The target is an L,D-transpeptidase from Candidatus Comchoanobacteraceae.

Target sequence: MHSLKKNESCIFILGRIQELRLCHQGQILKYPISTAKRGYGEQHNSFKTPRGWHYVRAIIGKEQPINTFFKARRPSNLSQDISGRILWLCGLESHNHTPQQHSMLRYIYIHGTPRKFLKTPSSIGCINMYNQDIAALCQKIPRYCKVFIDGEE

Starting nanobody, numbered sequentially like the target: EVQLVESGGGLVQPGGSLRLSCAASGRTFEDLDFGWFRQAPGKGRELVASITDDEDLTYYPDSVEGRFTISRDNAKRMVYLQMNSLRAEDTAVYYCAAVDPEKPGAQFIYWGQGTQVTVSS

A model of the two together, with the target as the first chain:
Amino acid sequence: MHSLKKNESCIFILGRIQELRLCHQGQILKYPISTAKRGYGEQHNSFKTPRGWHYVRAIIGKEQPINTFFKARRPSNLSQDISGRILWLCGLESHNHTPQQHSMLRYIYIHGTPRKFLKTPSSIGCINMYNQDIAALCQKIPRYCKVFIDGEE
Amino acid sequence: EVQLVESGGGLVQPGGSLRLSCAASGRTFEDLDFGWFRQAPGKGRELVASITDDEDLTYYPDSVEGRFTISRDNAKRMVYLQMNSLRAEDTAVYYCAAVDPEKPGAQFIYWGQGTQVTVSS
Repeated sequence: MHSLKKNESCIFILGRIQELRLCHQGQILKYPISTAKRGYGEQHNSFKTPRGWHYVRAIIGKEQPINTFFKARRPSNLSQDISGRILWLCGLESHNHTPQQHSMLRYIYIHGTPRKFLKTPSSIGCINMYNQDIAALCQKIPRYCKVFIDGEE
Repeated sequence: EVQLVESGGGLVQPGGSLRLSCAASGRTFEDLDFGWFRQAPGKGRELVASITDDEDLTYYPDSVEGRFTISRDNAKRMVYLQMNSLRAEDTAVYYCAAVDPEKPGAQFIYWGQGTQVTVSS
């Protein structure tokens, strides 16, 4: 685990317990999540959640109501599985940053959903959060916040 | 379907510039994200620039940051790569690529045939 400066914010995805932890200003905030149903892995078309260090390359939807639906990262009036906010991840390690295993090119997001996932893995690769939780998360994290995905079984 | 045709490659001296173009035909250009990849002899393809359909968000790896610029012109259905301060290690076949970010398992699946860029004194 990387060392953190006192004022540095960092997100940890704890796959074993389906929990996101935000370390922010000396506090730890916890949110339920749902990662990929198929488990953890970096290959394209695997439908698995990639492991290791990432950063948030873009935050989309901060200006929208917290239950807004998204299609192709644009607000949509039609019901979608992607909602709330989108945090688009980019990998920082060779196993999640090469063209065949590039989390950004696989469109791996932390994003909201209207679906009740009950802390069970049920996505096709992304990390799902409830809309109210990801909205709260987005109010606290800086641009380019680091994210560690621990895909422990 | 989407067809991509690259142009603008060639021989250039170190420190020189080239502008690559990618003409796209087929489906709605505005719904696609685009990228430029390169492949040097004996190496795998690597991403050198990408640009989104919605907010013109761009990405560059450290190896080209500050030297390469991707842009798109939706009216002309063109994607460009401006390459400045070229180095010998930039020598490669350059490919234009596209993806529909709404397809399940989204990844770059539309590829051009490539254009050769050679940086040599």

Every structure here is a computer model, and every effect on binding is predicted from those models rather than measured.

## Round 1: D54W

The binder's D54, in CDR2, rests against R74 in a target loop. Swapping it for tryptophan gives a variant whose predicted binding underperforms the starting design.

No reliable bound arrangement emerges, so there are no new contacts to inspect. A small acidic residue may suit this arginine-rich loop better than a bulky aromatic one.

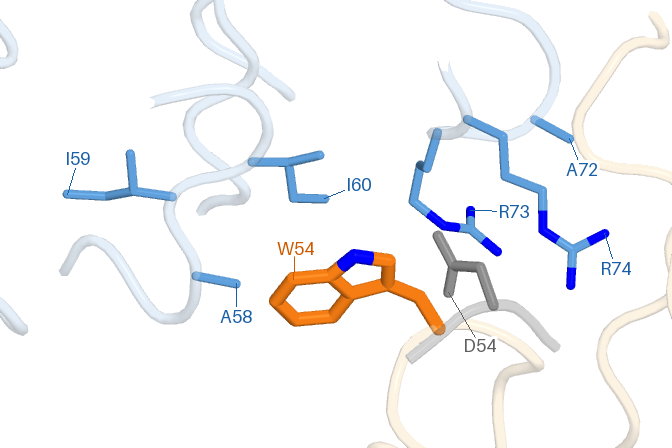
D54W near target A72, R73 and R74, with the old side chain gray, the new one orange and target residues blue. Each close-up shows one of several predicted models, with close polar atoms joined by dashes; the text counts only contacts that most of the models share.

## Round 2: S50T

S50, in the binder's CDR2, only grazes M104 on a target helix. The binder bearing S50T is predicted to stick better than the starting design.

Threonine makes light contact with both M104 and its neighbor L105. Its extra methyl group probably fills a little space beside this hydrophobic patch. S50T is carried forward.

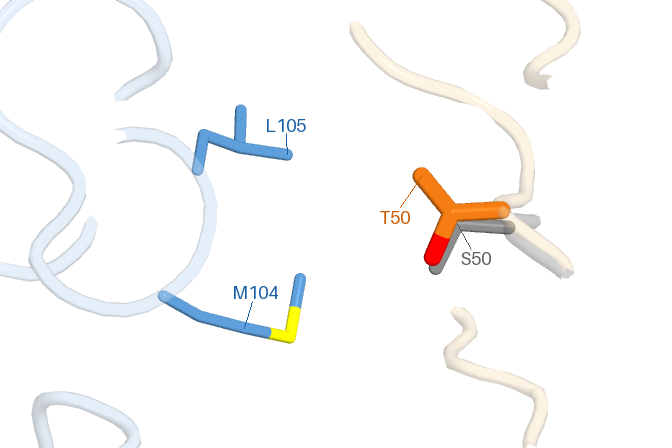
S50T beside target M104 and L105.

## Round 3: E102D + Q107G

Both mutations fall in CDR3. The binder's E102 lies against target K71 and A72 and hydrogen-bonds to the A72 backbone, while its Q107 touches and hydrogen-bonds to target H44. Once both are changed, affinity is expected to be lower than for the best design so far.

The binder shifts on the target. D102 only brushes K71 and Q80, and G107 makes a backbone hydrogen bond with target R106. Elsewhere, binder T58 loses its bond to target R57, and binder R27 ends up near the similarly charged K71. Either mutation could be behind the move, and both are dropped.

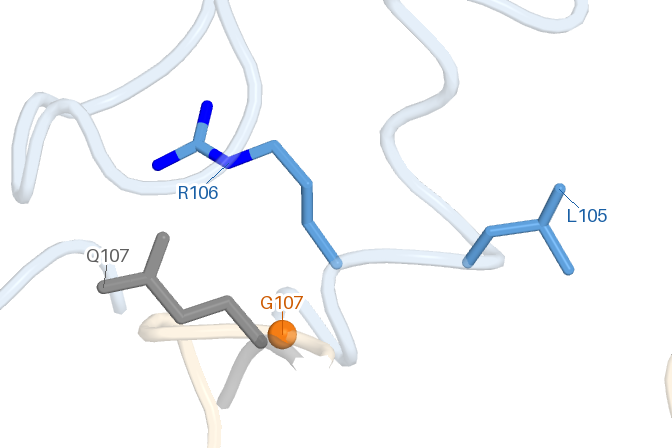
Q107G near target L105 and R106, with the old binder overlaid on the new pose.

## Round 4: D53N

D53, in the binder's CDR2, forms a salt bridge with target R74. Predicted binding after D53N is stronger.

Asparagine is similar in size but neutral, and the salt bridge gives way to a backbone hydrogen bond with R74. This suggests that hydrogen-bond geometry matters more here than charge. N53 stays.

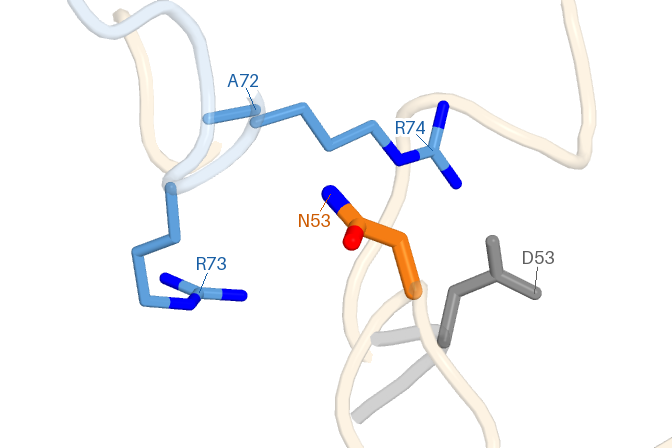
D53N beside target A72, R73 and R74.

## Round 5: E102D + P104A + I109Q

In the binder's CDR3, E102 holds target K71 and A72, P104 skims target F47 and I124, and I109 has no lasting contact. The triple variant's modelled binding falls short of the best design so far.

The contacts say little about why. D102 keeps the glutamate's interactions, A104 still skims I124, Q109 stays clear of the target, and binder N53 even gains a hydrogen bond to target R73. Losing proline may loosen the loop, but no single mutation can be blamed. None is kept.

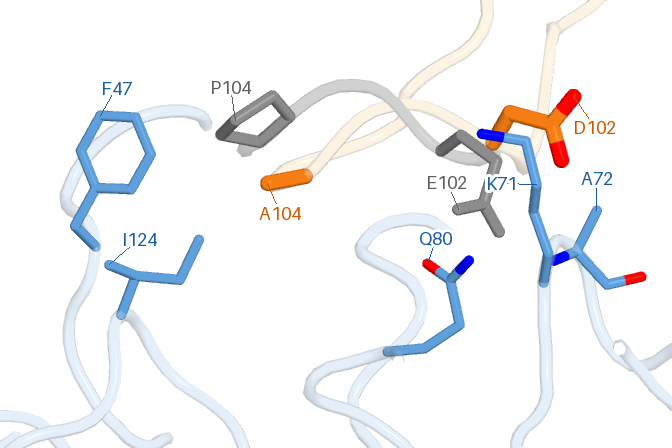
E102D + P104A with target F47, K71, A72, Q80 and I124.

## Round 6: N53H + I109Q

The binder's N53 has its backbone hydrogen bond with target R74, while I109 makes no consistent contact. The binder bearing both mutations is expected to hold the target more tightly than the best design so far.

H53 lies against A72 and R74, hydrogen-bonding to R74 and to the A72 backbone. Binder E102 trades its hold on A72 for a salt bridge with K71. Histidine offers both a flat ring and polar atoms, making it the likelier contributor, though Q109 could act without touching the target. Both are carried forward.

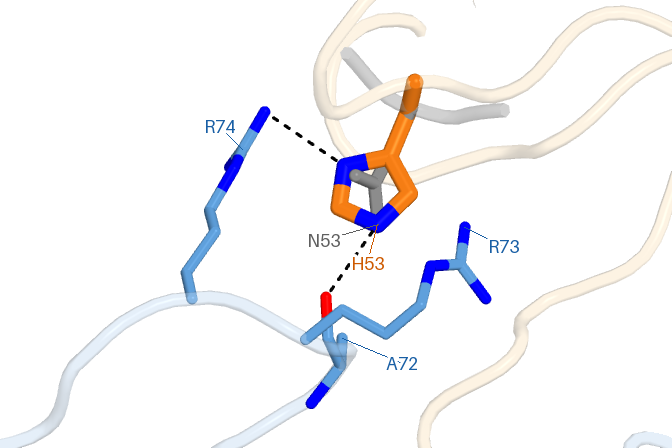
N53H beside target A72, R73 and R74.

## Round 7: P104S

The binder's P104 now sits against target I124. With P104S in the sequence, computed affinity is lower.

Serine makes only glancing contact with I124. Proline's ring offers nonpolar surface and also restrains the CDR3 backbone, and serine probably gives up both benefits. The proline stays.

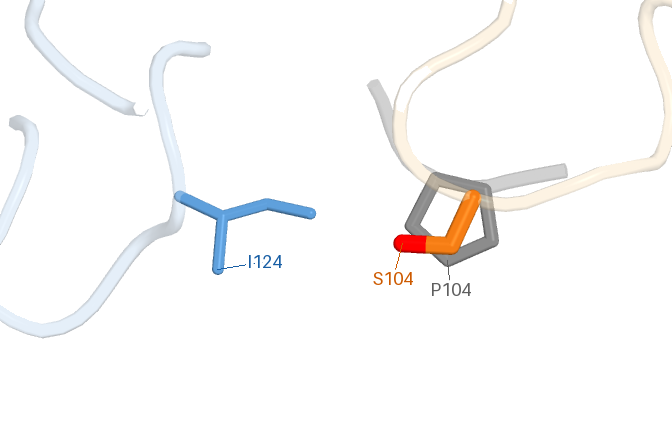
P104S next to target I124.

## Round 8: A106G

A106, in the binder's CDR3, leans on target Y107. Predicted binding after A106G is about the same.

Glycine brushes target L105, R106 and Y107. Binder P101 and E102 gain contact with target A72, while binder Q107 loses its hydrogen bond to target H44. The gains and losses appear to cancel, and the best design so far is unchanged.

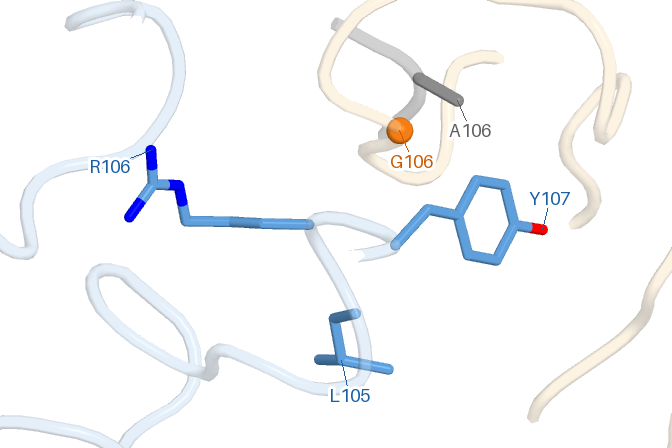
A106G beside target L105, R106 and Y107.

## Round 9: E30N + A106G + Q107G

The binder's E30, in CDR1, just reaches target R74. Its A106 contacts target Y107, and its Q107 hydrogen-bonds to target H44. This variant's predicted binding roughly parallels the best design so far.

N30 makes a backbone hydrogen bond with R74, and the backbone of G106 bonds to target H44 and N45. G107 keeps only faint contact with H44 and L105. The new backbone bonds may simply make up for the lost side-chain contacts. The set is not adopted.

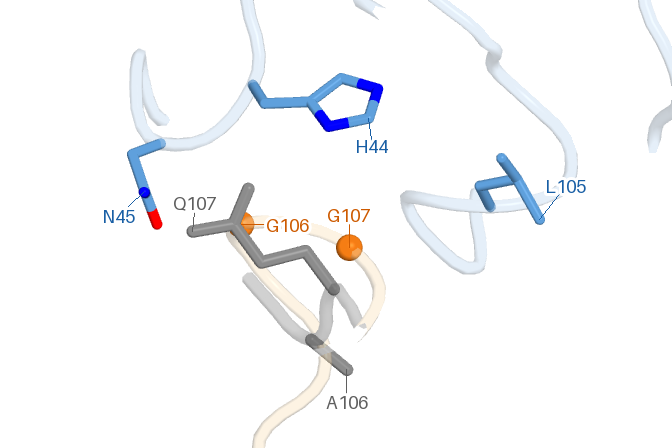
A106G + Q107G near target H44, N45 and L105, with the old binder overlaid on the new pose.

## Round 10: E55S + D56G + A106G

Neither E55 nor D56, in the binder's CDR2, keeps contact with the target, while A106 rests on target Y107. The binder bearing all three mutations is predicted to stick better than the best design so far.

S55 and G56 also stay off the target, and G106 touches it only lightly. Binder Q107 exchanges its bond to H44 for a backbone-to-backbone bond with target L105. Since A106G alone made little difference, the CDR2 pair probably matters, perhaps by easing the turn, though direct contacts do not explain it. All three are kept.

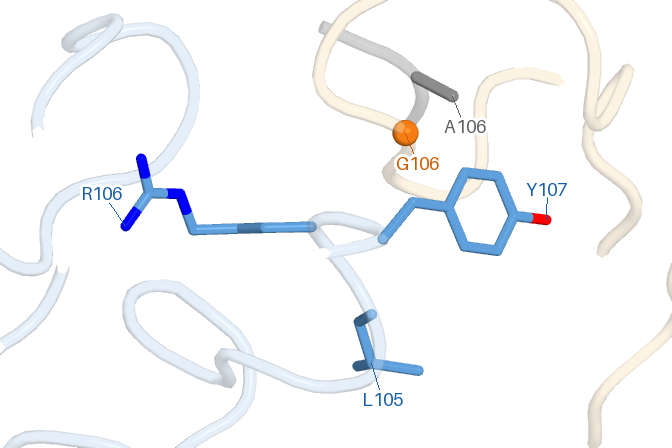
A106G with target L105, R106 and Y107.

## Round 11: T50I + Y59K + G106R

The binder's T50 lightly touches target R57, M104 and L105, and its Y59 lies against target C90 and M104. Its G106 skims target H44 and residues 105 to 107. Once these mutations are in, affinity is expected to be far lower.

K59 keeps M104 but loses C90, I50 merely grazes L105 and Y107, and the new arginine leans on target Y107. The backbone bond between binder Q107 and target L105 disappears. Adding positive charge near an already basic surface is a plausible cause, as is losing the aromatic ring at 59, but the effects cannot be separated. All are discarded.

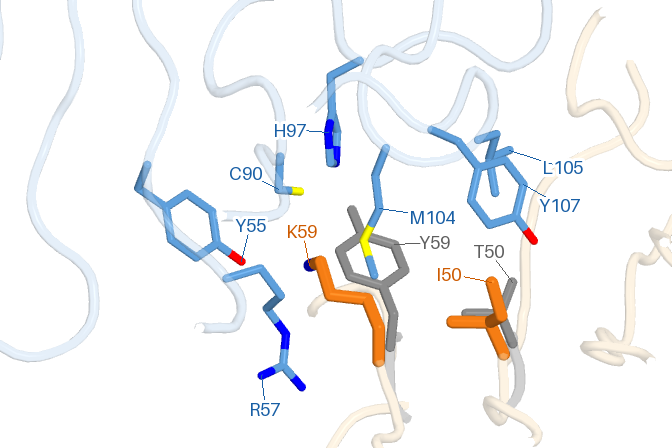
T50I + Y59K among target residues including R57, C90, M104, L105 and Y107.

## Round 12: H53L

The binder's H53 touches target A72 and hydrogen-bonds along A72, R73 and R74. Modelled binding after H53L is weaker.

Leucine rests against R74, but its side chain cannot form hydrogen bonds, and binder D54 loses contact with R73 too. Bulk alone seems insufficient here, so histidine stays.

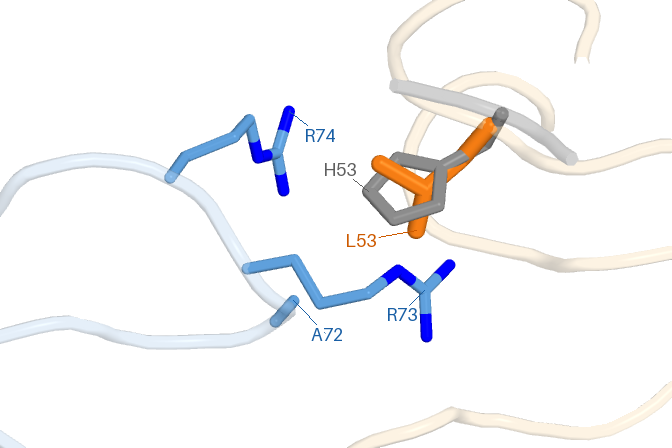
H53L beside target A72, R73 and R74.

## Round 13: H53E + G106M

Binder H53 is bonded to the target's A72 to R74 stretch, and binder G106 sits lightly against the region around target Y107. The double variant is predicted to underperform the best design so far by a wide margin.

The model finds no trustworthy way to dock it. Glutamate restores a charge that position 53 did better without in round 4, and methionine may crowd a spot suited to small residues. Either could be responsible, and neither is kept.

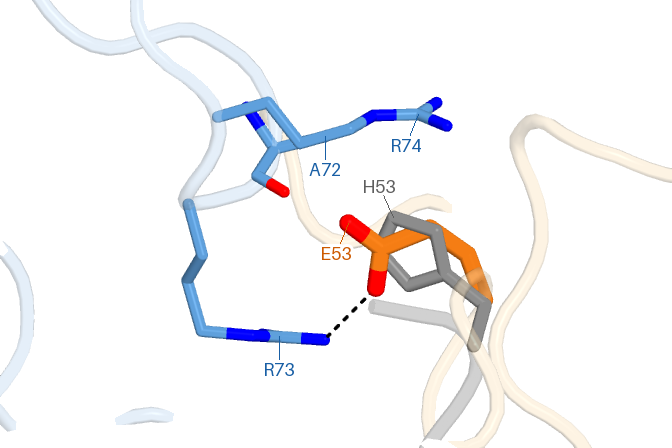
H53E beside target A72, R73 and R74.

## Round 14: E30N

The binder's E30 has only marginal contact with target R74. With E30N alone, the binder is expected to stick about as well as the best design so far.

Asparagine's contact is just as marginal, and the hydrogen bond from round 9 does not reappear. This position seems too peripheral for the swap to matter, and E30 remains.

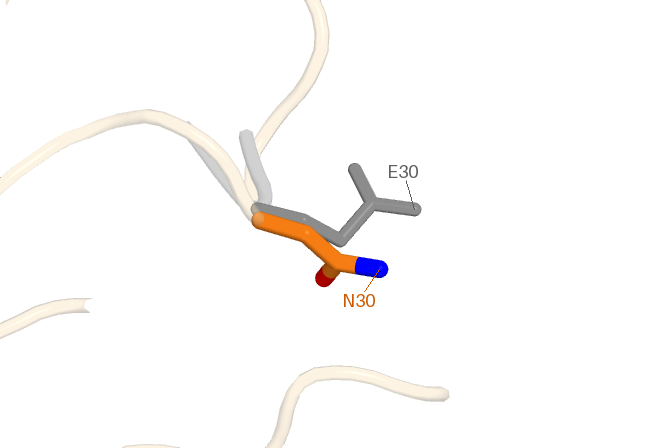
E30N, with no target residue close enough to be drawn.

## Round 15: V99G + Q107G + F108P

In the binder's CDR3, V99 contacts target Y107, Q107 touches target H44 and shares a backbone bond with L105, and F108 lies against target L105. Once all three are changed, predicted affinity is higher.

G99 makes a backbone hydrogen bond to target Y107, while G107 keeps only light contact and P108 has no regular partner. Binder D33 regains contact with Y107, and binder P101 settles against target R73. Smaller side chains and a proline may reshape CDR3 so that its backbone sits closer, though no one mutation can take the credit. All three are carried forward.

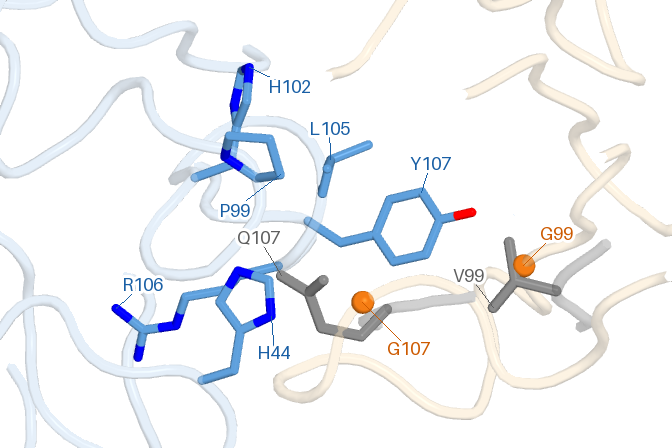
V99G + Q107G near target H44, L105, R106 and Y107.

## Round 16: D33Q

D33, in the binder's CDR1, forms a salt bridge with target R73, and both touches and hydrogen-bonds to target Y107. Predicted binding after D33Q is much weaker.

No dependable complex is found. Glutamine is longer and neutral, so it gives up the salt bridge and probably fits poorly between these partners. D33 is retained.

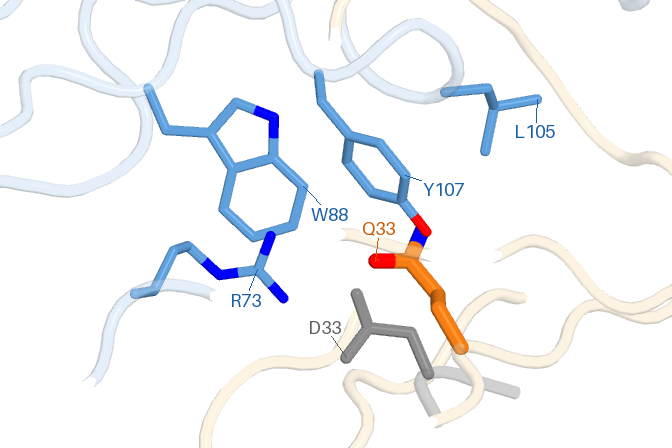
D33Q among target R73, W88, L105 and Y107.

## What this target wants

The best design overall comes from round 15 and carries S50T + D53H + E55S + D56G + V99G + A106G + Q107G + F108P + I109Q. Its interface is confidently modelled, and it is predicted to bind far better than the start.

Final sequence: EVQLVESGGGLVQPGGSLRLSCAASGRTFEDLDFGWFRQAPGKGRELVATITHDSGLTYYPDSVEGRFTISRDNAKRMVYLQMNSLRAEDTAVYYCAAGDPEKPGGGPQYWGQGTQVTVSS

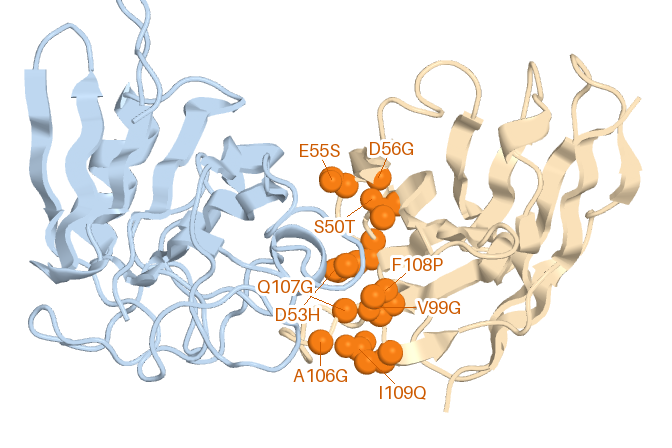
The final complex, with the target pale blue, the binder pale orange and side chains that differ from the start as orange spheres.

The predictions favor a firm polar hold on the target's K71 to R74 loop. Binder D33 links R73 with target Y107, and binder D54 also pairs with R73, so short acidic side chains suit both positions. At binder position 53, histidine does best of those tried, apparently by combining ring contact with hydrogen bonds. Binder E102 covers K71 and A72, and both variants that shortened it fared worse, though each had other changes.

Around the target's M104 and L105, the models favor uncharged surface. Threonine beats serine at binder position 50, while binder F37 meets L105 and binder Y59 contacts M104 and hydrogen-bonds to target H97.

In CDR3, they favor prolines and glycines. Binder P101 and P104 rest on target Y107, binder G99 bonds to it through the backbone, and binder G105 and G106 make backbone bonds with the target's H44, N45 and R106. The glycine mutations helped only in combinations, so the shape of the whole loop probably matters.

The predictions argue against glutamine at binder position 33, tryptophan at 54, leucine at 53 and serine at 104. Long side chains at 106, glutamate at 53, isoleucine at 50 and lysine at 59 are also suspect, although each was tried only alongside other mutations.